# Antibody recognition of a HicA family toxin

The target is a bacterial HicA family toxin from a type II toxin-antitoxin system. Its site combines the N-terminal loop, several strand residues, and a helix with the loop leading into it.

Target sequence: MPKNIPSLKPKELIKLLEQAGCTFHREGKGDHCLYTREVDGKRRVVPIYMGAREMSPGYVLRIFRQFGFTDEEVESLLS

Starting antibody Fv: VH: QVQLVQSGAEVKKPGASVKVSCKAFGYTSTSYFMHWVRQAPGQGLEWVGWIDIDSGNTNYAQKFQGRVTMTRDTSISTAYMELSRLRSDDTAVYYCARTPPGTDYLDIWGQGTMVTVSS VL: DIQMTQSPSSVSASVGDRVTIACRASESISIILNWYQQRPGKAPQLLIYAAKYLQSGVPSRFSGSGSGTDFTLTINSLQPEDFATYYCQQSYNTPWTFGGGTKLEIK

Predicted structure:
Amino acid sequence: MPKNIPSLKPKELIKLLEQAGCTFHREGKGDHCLYTREVDGKRRVVPIYMGAREMSPGYVLRIFRQFGFTDEEVESLLS
Amino acid sequence: QVQLVQSGAEVKKPGASVKVSCKAFGYTSTSYFMHWVRQAPGQGLEWVGWIDIDSGNTNYAQKFQGRVTMTRDTSISTAYMELSRLRSDDTAVYYCARTPPGTDYLDIWGQGTMVTVSS
Amino acid sequence: DIQMTQSPSSVSASVGDRVTIACRASESISIILNWYQQRPGKAPQLLIYAAKYLQSGVPSRFSGSGSGTDFTLTINSLQPEDFATYYCQQSYNTPWTFGGGTKLEIK
Repeated sequence: MPKNIPSLKPKELIKLLEQAGCTFHREGKGDHCLYTREVDGKRRVVPIYMGAREMSPGYVLRIFRQFGFTDEEVESLLS
Repeated sequence: QVQLVQSGAEVKKPGASVKVSCKAFGYTSTSYFMHWVRQAPGQGLEWVGWIDIDSGNTNYAQKFQGRVTMTRDTSISTAYMELSRLRSDDTAVYYCARTPPGTDYLDIWGQGTMVTVSS
Repeated sequence: DIQMTQSPSSVSASVGDRVTIACRASESISIILNWYQQRPGKAPQLLIYAAKYLQSGVPSRFSGSGSGTDFTLTINSLQPEDFATYYCQQSYNTPWTFGGGTKLEIK
């Protein structure tokens, strides 16, 4: 269970996602970029809003969960 | 001016359905989530669910699963919530409220729609 | 589901007083906690997000604190327009859930 979920700037979130194995797919609509992750034979495509100065902690958590990271993995990545 | 304007009050009998609308003004709604939250008379707030306006994907609180349907029409910037098989304890004010992209809070709320269910 | 417990359920106070409202989550929600104000007959309005950040236009007499399971909303130097019902709300897990509310009344 992740205890200390921060707010992050978009580029900070992207850096963590790339370090965790997510890769850029393409630009999307409305200031979104699409990233992908392969996990357990499934490909996940997640739009990430890049237009905010900072992303809220709840949004950050939701993005990691959409890529299929467990709460334990999220805790490890954010520590 | 950013605002959400909801349809008017409804009076229904038990067993009927109601469909409430929520029209968005002053912003481009497709990047936002729309939530529905209800409040029974004299009671607190209860989350019903959300719709991703862009994709149409929904998430409903389990107690409403099977009775609620959330939809949208992006051409008129309008979201809808339909609740079926109404019972008297569904009597409440129903609010729409938005979540800006990149956030997890409800920054703008509609004025509310009173739905009364009585025999 | 994450239960949010607010206390007290009501409080009477005078203009100029300092009021503190508590909110407890049934499990850790980090700082993913919002506060709303609802005046009688009106829709709720966002006051605070991420436990402590004031929404644009909210007076500085409002403040929030806490993390994990225990959170507080503080109103310093209470004004007449602050008499309303206050709700905490978690957005950590779906279903999103609200506390039961705290009604702030004029003494």

Numbering runs sequentially along each chain. All structures and binding outcomes here are computed predictions rather than measurements. Each round modifies the parent sequence, the best design so far.

## Round 1: heavy-chain p.Trp50Glu + p.Thr103Trp

Heavy-chain Trp50 in CDR-H2 grazes target Arg62, to which the backbone of CDR-H3 Thr103 hydrogen-bonds. The variant ranks far lower and has no reliable pose. The new tryptophan may crowd the interface, but either swap could be responsible.

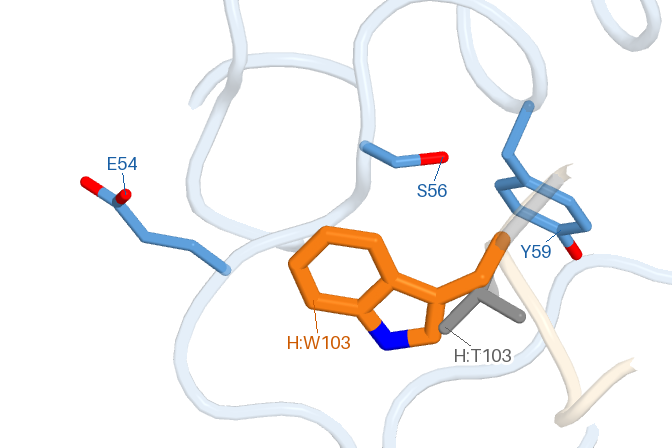
Heavy-chain p.Thr103Trp is overlaid on the parent pose, old side chain gray and new orange, with target Glu54, Ser56 and Tyr59 blue. Dashes in these pictures mark polar contacts in a single prediction; a bond that most other predictions lack is treated as absent in the text.

## Round 2: heavy-chain p.Gly102Ile + p.Asp104Gln

In CDR-H3, Gly102 hydrogen-bonds backbone to backbone with target Ser56, while Asp104 bonds to target Ser56 and the Gly58 backbone. The pair comes out far behind in the prediction. No dependable pose emerges; larger side chains plausibly obstruct this close approach to the helix.

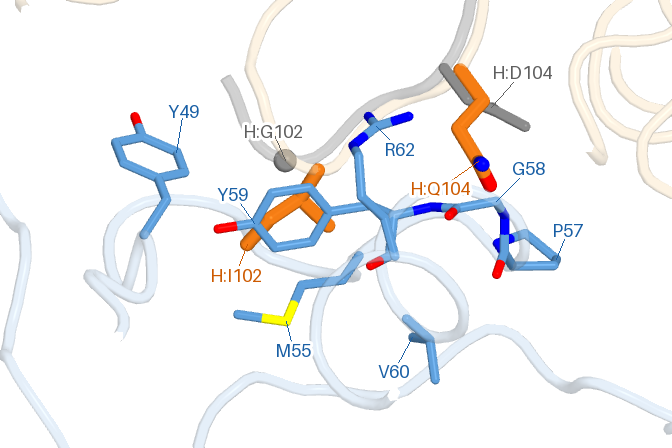
Heavy-chain p.Gly102Ile + p.Asp104Gln is superimposed on the parent pose near target Met55, Gly58 and Tyr59.

## Round 3: heavy-chain p.Asp104Gln + light-chain p.Asn93Tyr

Heavy-chain Asp104 engages target Ser56 and Gly58, and CDR-L3 Asn93 hydrogen-bonds to target Arg65. The modelled interaction gets much weaker, leaving the placement uncertain. Aspartate's short, charged side chain may suit the helix's beginning better than glutamine, although the tyrosine could also hurt.

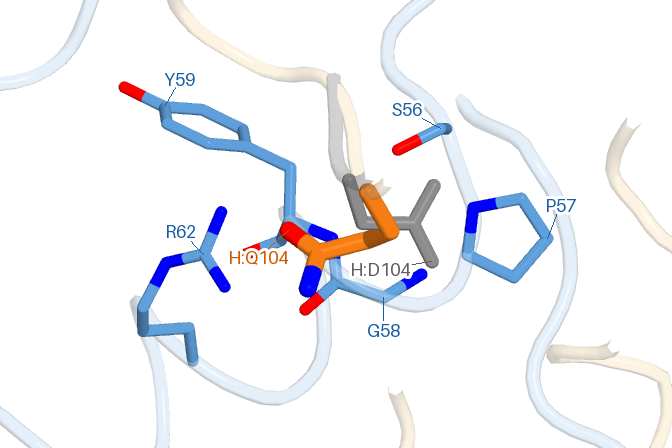
Heavy-chain p.Asp104Gln appears on the parent pose beside target Ser56, Gly58 and Arg62.

## Round 4: heavy-chain p.Pro100Val + light-chain p.Asn93Ser

Heavy-chain Pro100 in CDR-H3 has no persistent target contact; light-chain Asn93 bonds to target Arg65. The variant ranks about level, and the parent sequence stays. Neither new residue holds a contact. Heavy-chain hydrogen bonds to target Arg62 and Gly58 also disappear, as does light-chain Ser30's packing against target Ile5. These contacts seem dispensable, or their loss is offset.

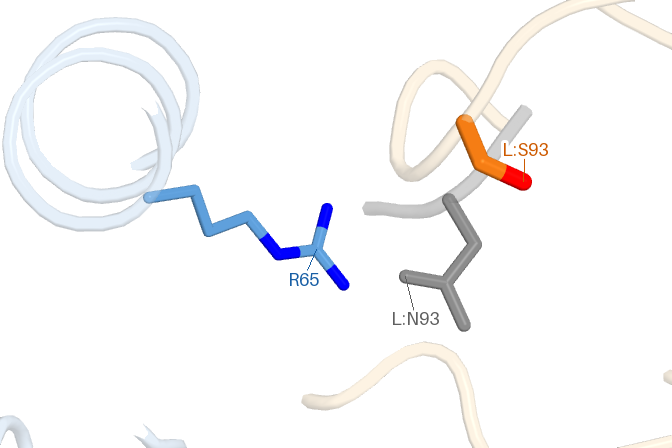
Light-chain p.Asn93Ser is shown with target Arg65.

## Round 5: heavy-chain p.Thr103Gln + p.Asp104His

Heavy-chain Thr103 bonds through its backbone to target Arg62, and neighbouring Asp104 to target Ser56 and Gly58. This design is far inferior by the score and cannot be placed confidently. Another setback involving heavy-chain Asp104 suggests that its carboxylate matters, without isolating it.

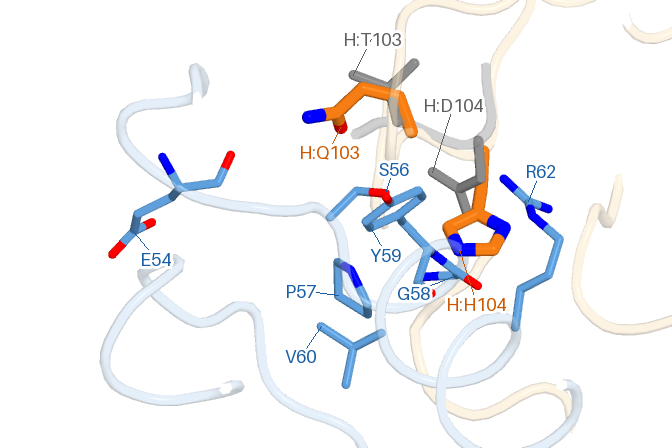
Heavy-chain p.Thr103Gln + p.Asp104His is overlaid on the parent pose near target Ser56, Gly58 and Arg62.

## Round 6: light-chain p.Ser30Pro + p.Ala50Tyr

CDR-L1 Ser30 hydrogen-bonds to the backbone of target Lys3 and Ile5, while CDR-L2 Ala50 rests against target Pro57. Together the swaps rank much lower, without a trustworthy pose. Proline removes a hydroxyl and restricts the loop, and tyrosine may overfill the space alanine occupies.

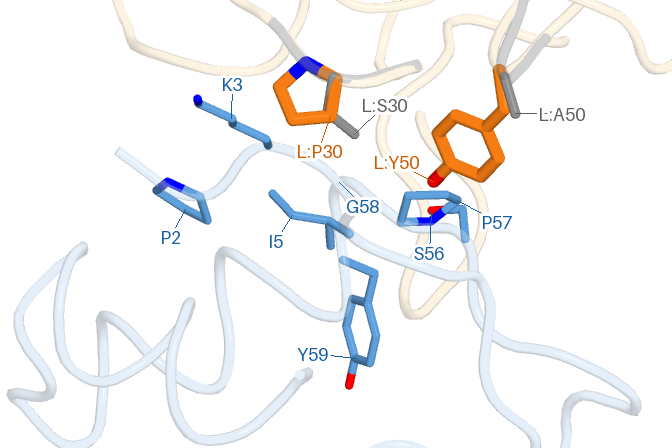
Light-chain p.Ser30Pro + p.Ala50Tyr is set on the parent pose with target Lys3, Ile5 and Pro57.

## Round 7: heavy-chain p.Phe33Thr + light-chain p.Ser30Thr

Heavy-chain Phe33 in CDR-H1 lacks a stable contact, whereas light-chain Ser30 engages target Lys3 and Ile5. The variant comes out ahead in the prediction and becomes the parent sequence.

Light-chain Thr30 packs against target Met1 and Ile5 without serine's hydrogen bonds, and heavy-chain Thr33 makes no lasting contact. The heavy-chain bonds to target Arg62 and Gly58 lapse. Threonine's methyl group may suit the nonpolar N-terminal side chains, but the credit cannot be divided between the swaps.

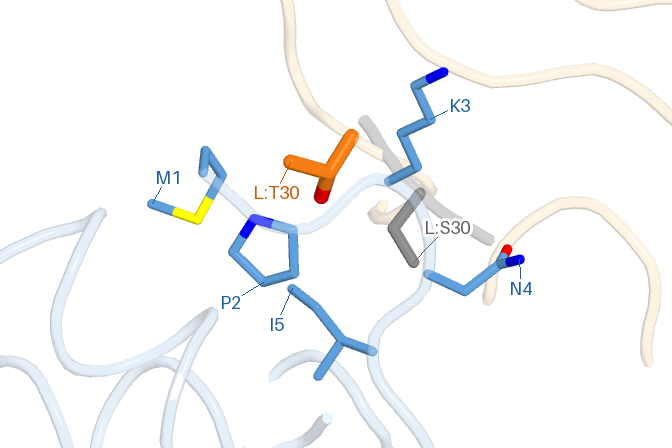
Light-chain p.Ser30Thr lies beside target Met1 through Ile5.

## Round 8: heavy-chain p.Thr33Glu + p.Gly102Ala

Heavy-chain Thr33 has no regular partner, and Gly102 pairs with the backbone of target Ser56. The modelled interaction is essentially unchanged, so neither swap is kept. Heavy-chain Glu33 forms a salt bridge with target Arg62; Ala102 retains the backbone bond and touches target Met55 and Tyr59. Desolvation or loop strain may cancel these gains.

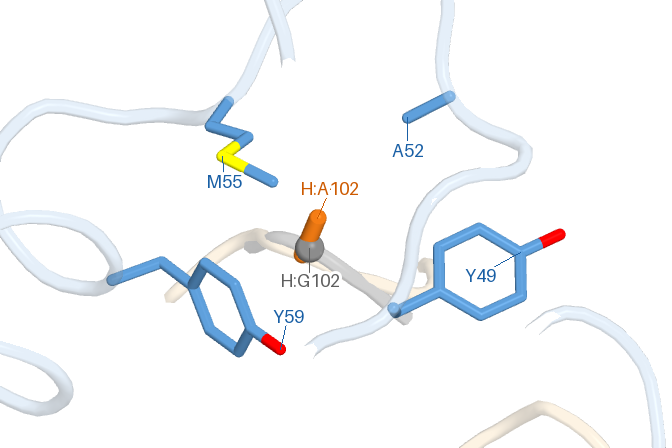
Heavy-chain p.Gly102Ala is drawn with target Tyr49, Met55 and Tyr59.

## Round 9: heavy-chain p.Ser31Ile + p.Gly102Thr

CDR-H1 Ser31 hydrogen-bonds to the backbone of target Gly30, and heavy-chain Gly102 to that of target Ser56. The result ranks far lower.

Heavy-chain Ile31 meets target Tyr49. Heavy-chain Thr102 packs among target Tyr49, Ala52, Met55 and Tyr59 and bonds to Glu54 and Ser56. Meanwhile, heavy-chain Asp104 regains its bond to target Gly58 but loses its backbone bond to Ser56. Despite the added contacts, branched threonine may shift CDR-H3 unfavourably.

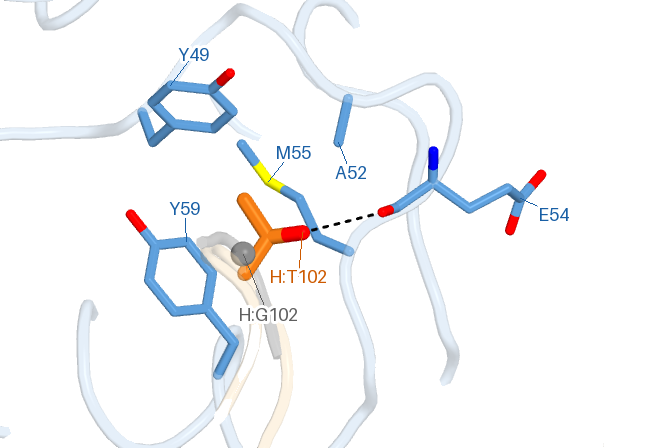
Heavy-chain p.Gly102Thr appears among target Tyr49, Glu54, Met55 and Tyr59.

## Round 10: light-chain p.Ile31Phe

Light-chain Ile31 in CDR-L1 lies against target Pro57. With this swap alone, the modelled interaction gets far weaker. The new contacts are uncertain, but both residues are hydrophobic, which points to a mismatch of size or shape.

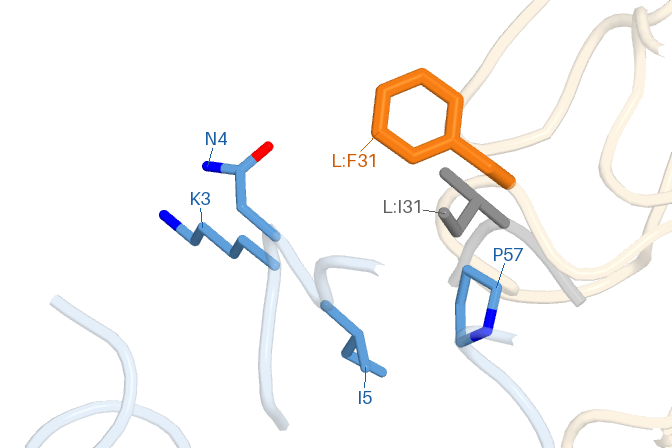
Light-chain p.Ile31Phe is shown near target Lys3, Ile5 and Pro57.

## Round 11: heavy-chain p.Gly102Asp

Heavy-chain Gly102 meets target Ser56 backbone to backbone. Aspartate comes out far behind in the prediction, with no convincing pose. It probably forces both bulk and charge into a tight, largely nonpolar space.

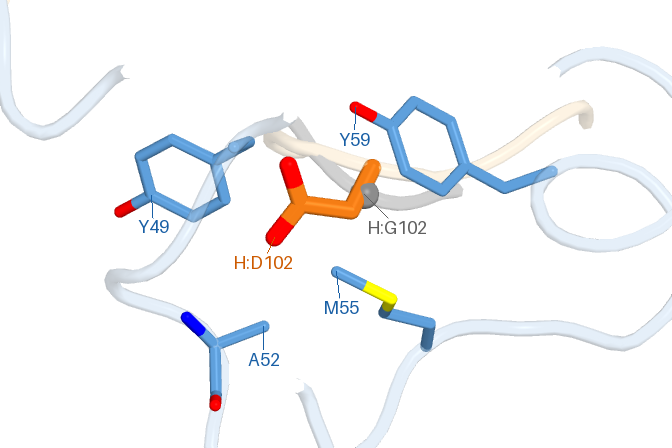
Heavy-chain p.Gly102Asp is superimposed on the parent pose near target Tyr49, Met55 and Tyr59.

## Round 12: heavy-chain p.Asp54Glu + p.Gly102Phe

CDR-H2 Asp54 only brushes target Lys29, while heavy-chain Gly102 bonds to target Ser56. By the score, the pair is greatly inferior, and its placement is unresolved. Crowding by phenylalanine would fit the earlier glycine replacements, though glutamate may contribute.

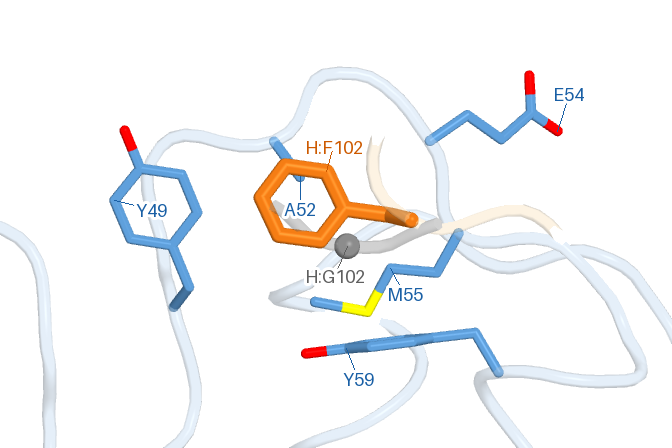
Heavy-chain p.Gly102Phe is drawn beside target Tyr49, Met55 and Tyr59.

## Round 13: heavy-chain p.Ser31Ile + p.Pro100Val

Heavy-chain Ser31 bonds to the backbone of target Gly30; heavy-chain Pro100 holds no consistent contact. The combination ranks higher, and both swaps carry forward.

Heavy-chain Ile31 now packs against target His32 and Pro47, and light-chain framework Tyr49 reaches target Ser56. Heavy-chain Val100 remains without a partner. Nonpolar packing on the strands, altered CDR-H3 geometry, or both may help. The result also makes heavy-chain Thr102 the likelier liability in round 9.

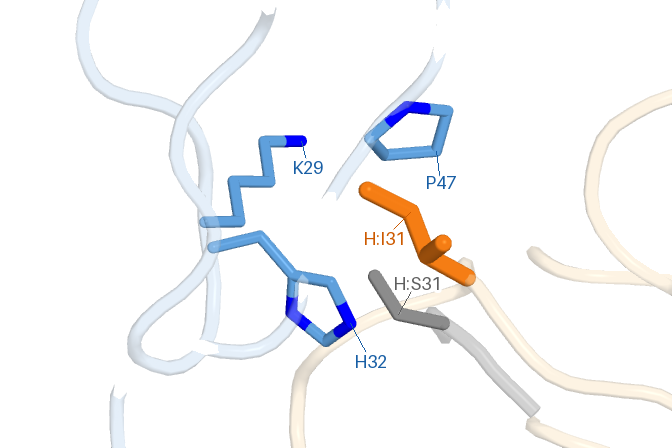
Heavy-chain p.Ser31Ile appears with target Lys29, His32 and Pro47, the old binder overlaid on the new pose.

## Round 14: heavy-chain p.Asp107Gly

Heavy-chain Asp107 in CDR-H3 makes no sustained target contact. The modelled interaction gets stronger, and the swap joins the parent sequence. Glycine has no contact either, but heavy-chain Thr103 now leans on target Ser56. Direct contacts do not explain the gain; the loop may settle differently.

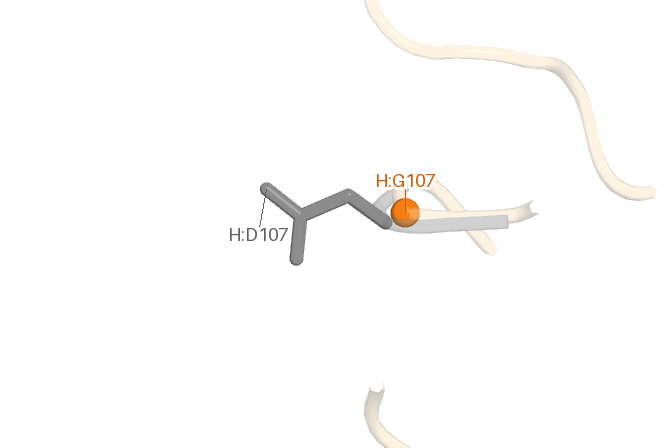
Heavy-chain p.Asp107Gly is shown with no target residue near enough to draw.

## Round 15: light-chain p.Ala50Lys

Light-chain Ala50 sits against target Pro57. Lysine ranks far lower and yields no reliable pose. As with tyrosine earlier, excess size is a likely cause, here perhaps compounded by charge.

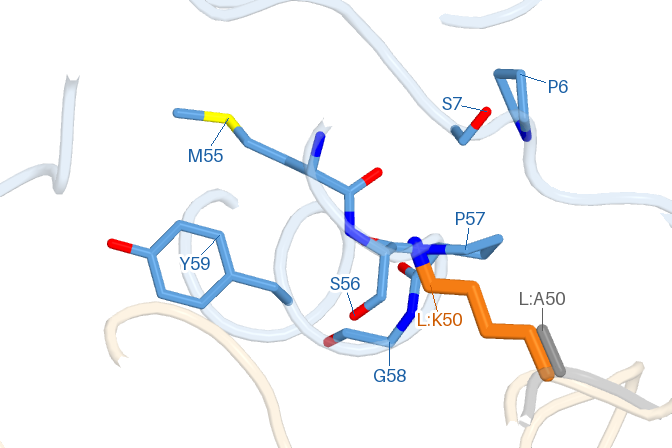
Light-chain p.Ala50Lys is overlaid on the parent pose near target Ser56, Pro57 and Gly58.

## The resulting design

The round 14 design is the best overall and comes out far ahead of the start in the prediction, with a confidently modelled interface. It carries heavy-chain p.Ser31Ile + p.Phe33Thr + p.Pro100Val + p.Asp107Gly and light-chain p.Ser30Thr.

Final sequence: VH: QVQLVQSGAEVKKPGASVKVSCKAFGYTSTIYTMHWVRQAPGQGLEWVGWIDIDSGNTNYAQKFQGRVTMTRDTSISTAYMELSRLRSDDTAVYYCARTVPGTDYLGIWGQGTMVTVSS VL: DIQMTQSPSSVSASVGDRVTIACRASESITIILNWYQQRPGKAPQLLIYAAKYLQSGVPSRFSGSGSGTDFTLTINSLQPEDFATYYCQQSYNTPWTFGGGTKLEIK

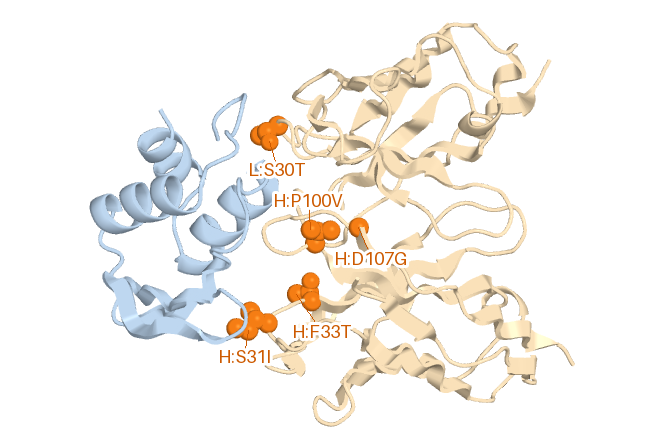
The final complex shows the target in pale blue, the binder in pale orange and the changed side chains as orange spheres.

## What this target wants from a binder

The predictions favor a close fit around target Ser56, Pro57 and Gly58. Heavy-chain Gly102 and Asp104 supply the hydrogen bonds. Position 102 should stay tiny, with alanine tolerated in one pairing, and Asp104 is best retained, although it is never replaced alone. Light-chain Ile31, Ile32 and Ala50 cover target Pro57 with aliphatic side chains.

At the edges, the favored design places heavy-chain Ile31 against target His32 and Pro47, heavy-chain Pro101 against target Tyr49, and light-chain Thr30 against target Met1. Light-chain Tyr92 and Asn93 hydrogen-bond to target Arg65, though the asparagine appears replaceable by serine. Away from the contact surface, glycine is preferred to aspartate at heavy-chain 107.

The predictions disfavor branched, bulky or acidic residues at heavy-chain 102, phenylalanine at light-chain 31, and large residues at light-chain 50. Extra contacts in this snug centre do not by themselves strengthen predicted binding.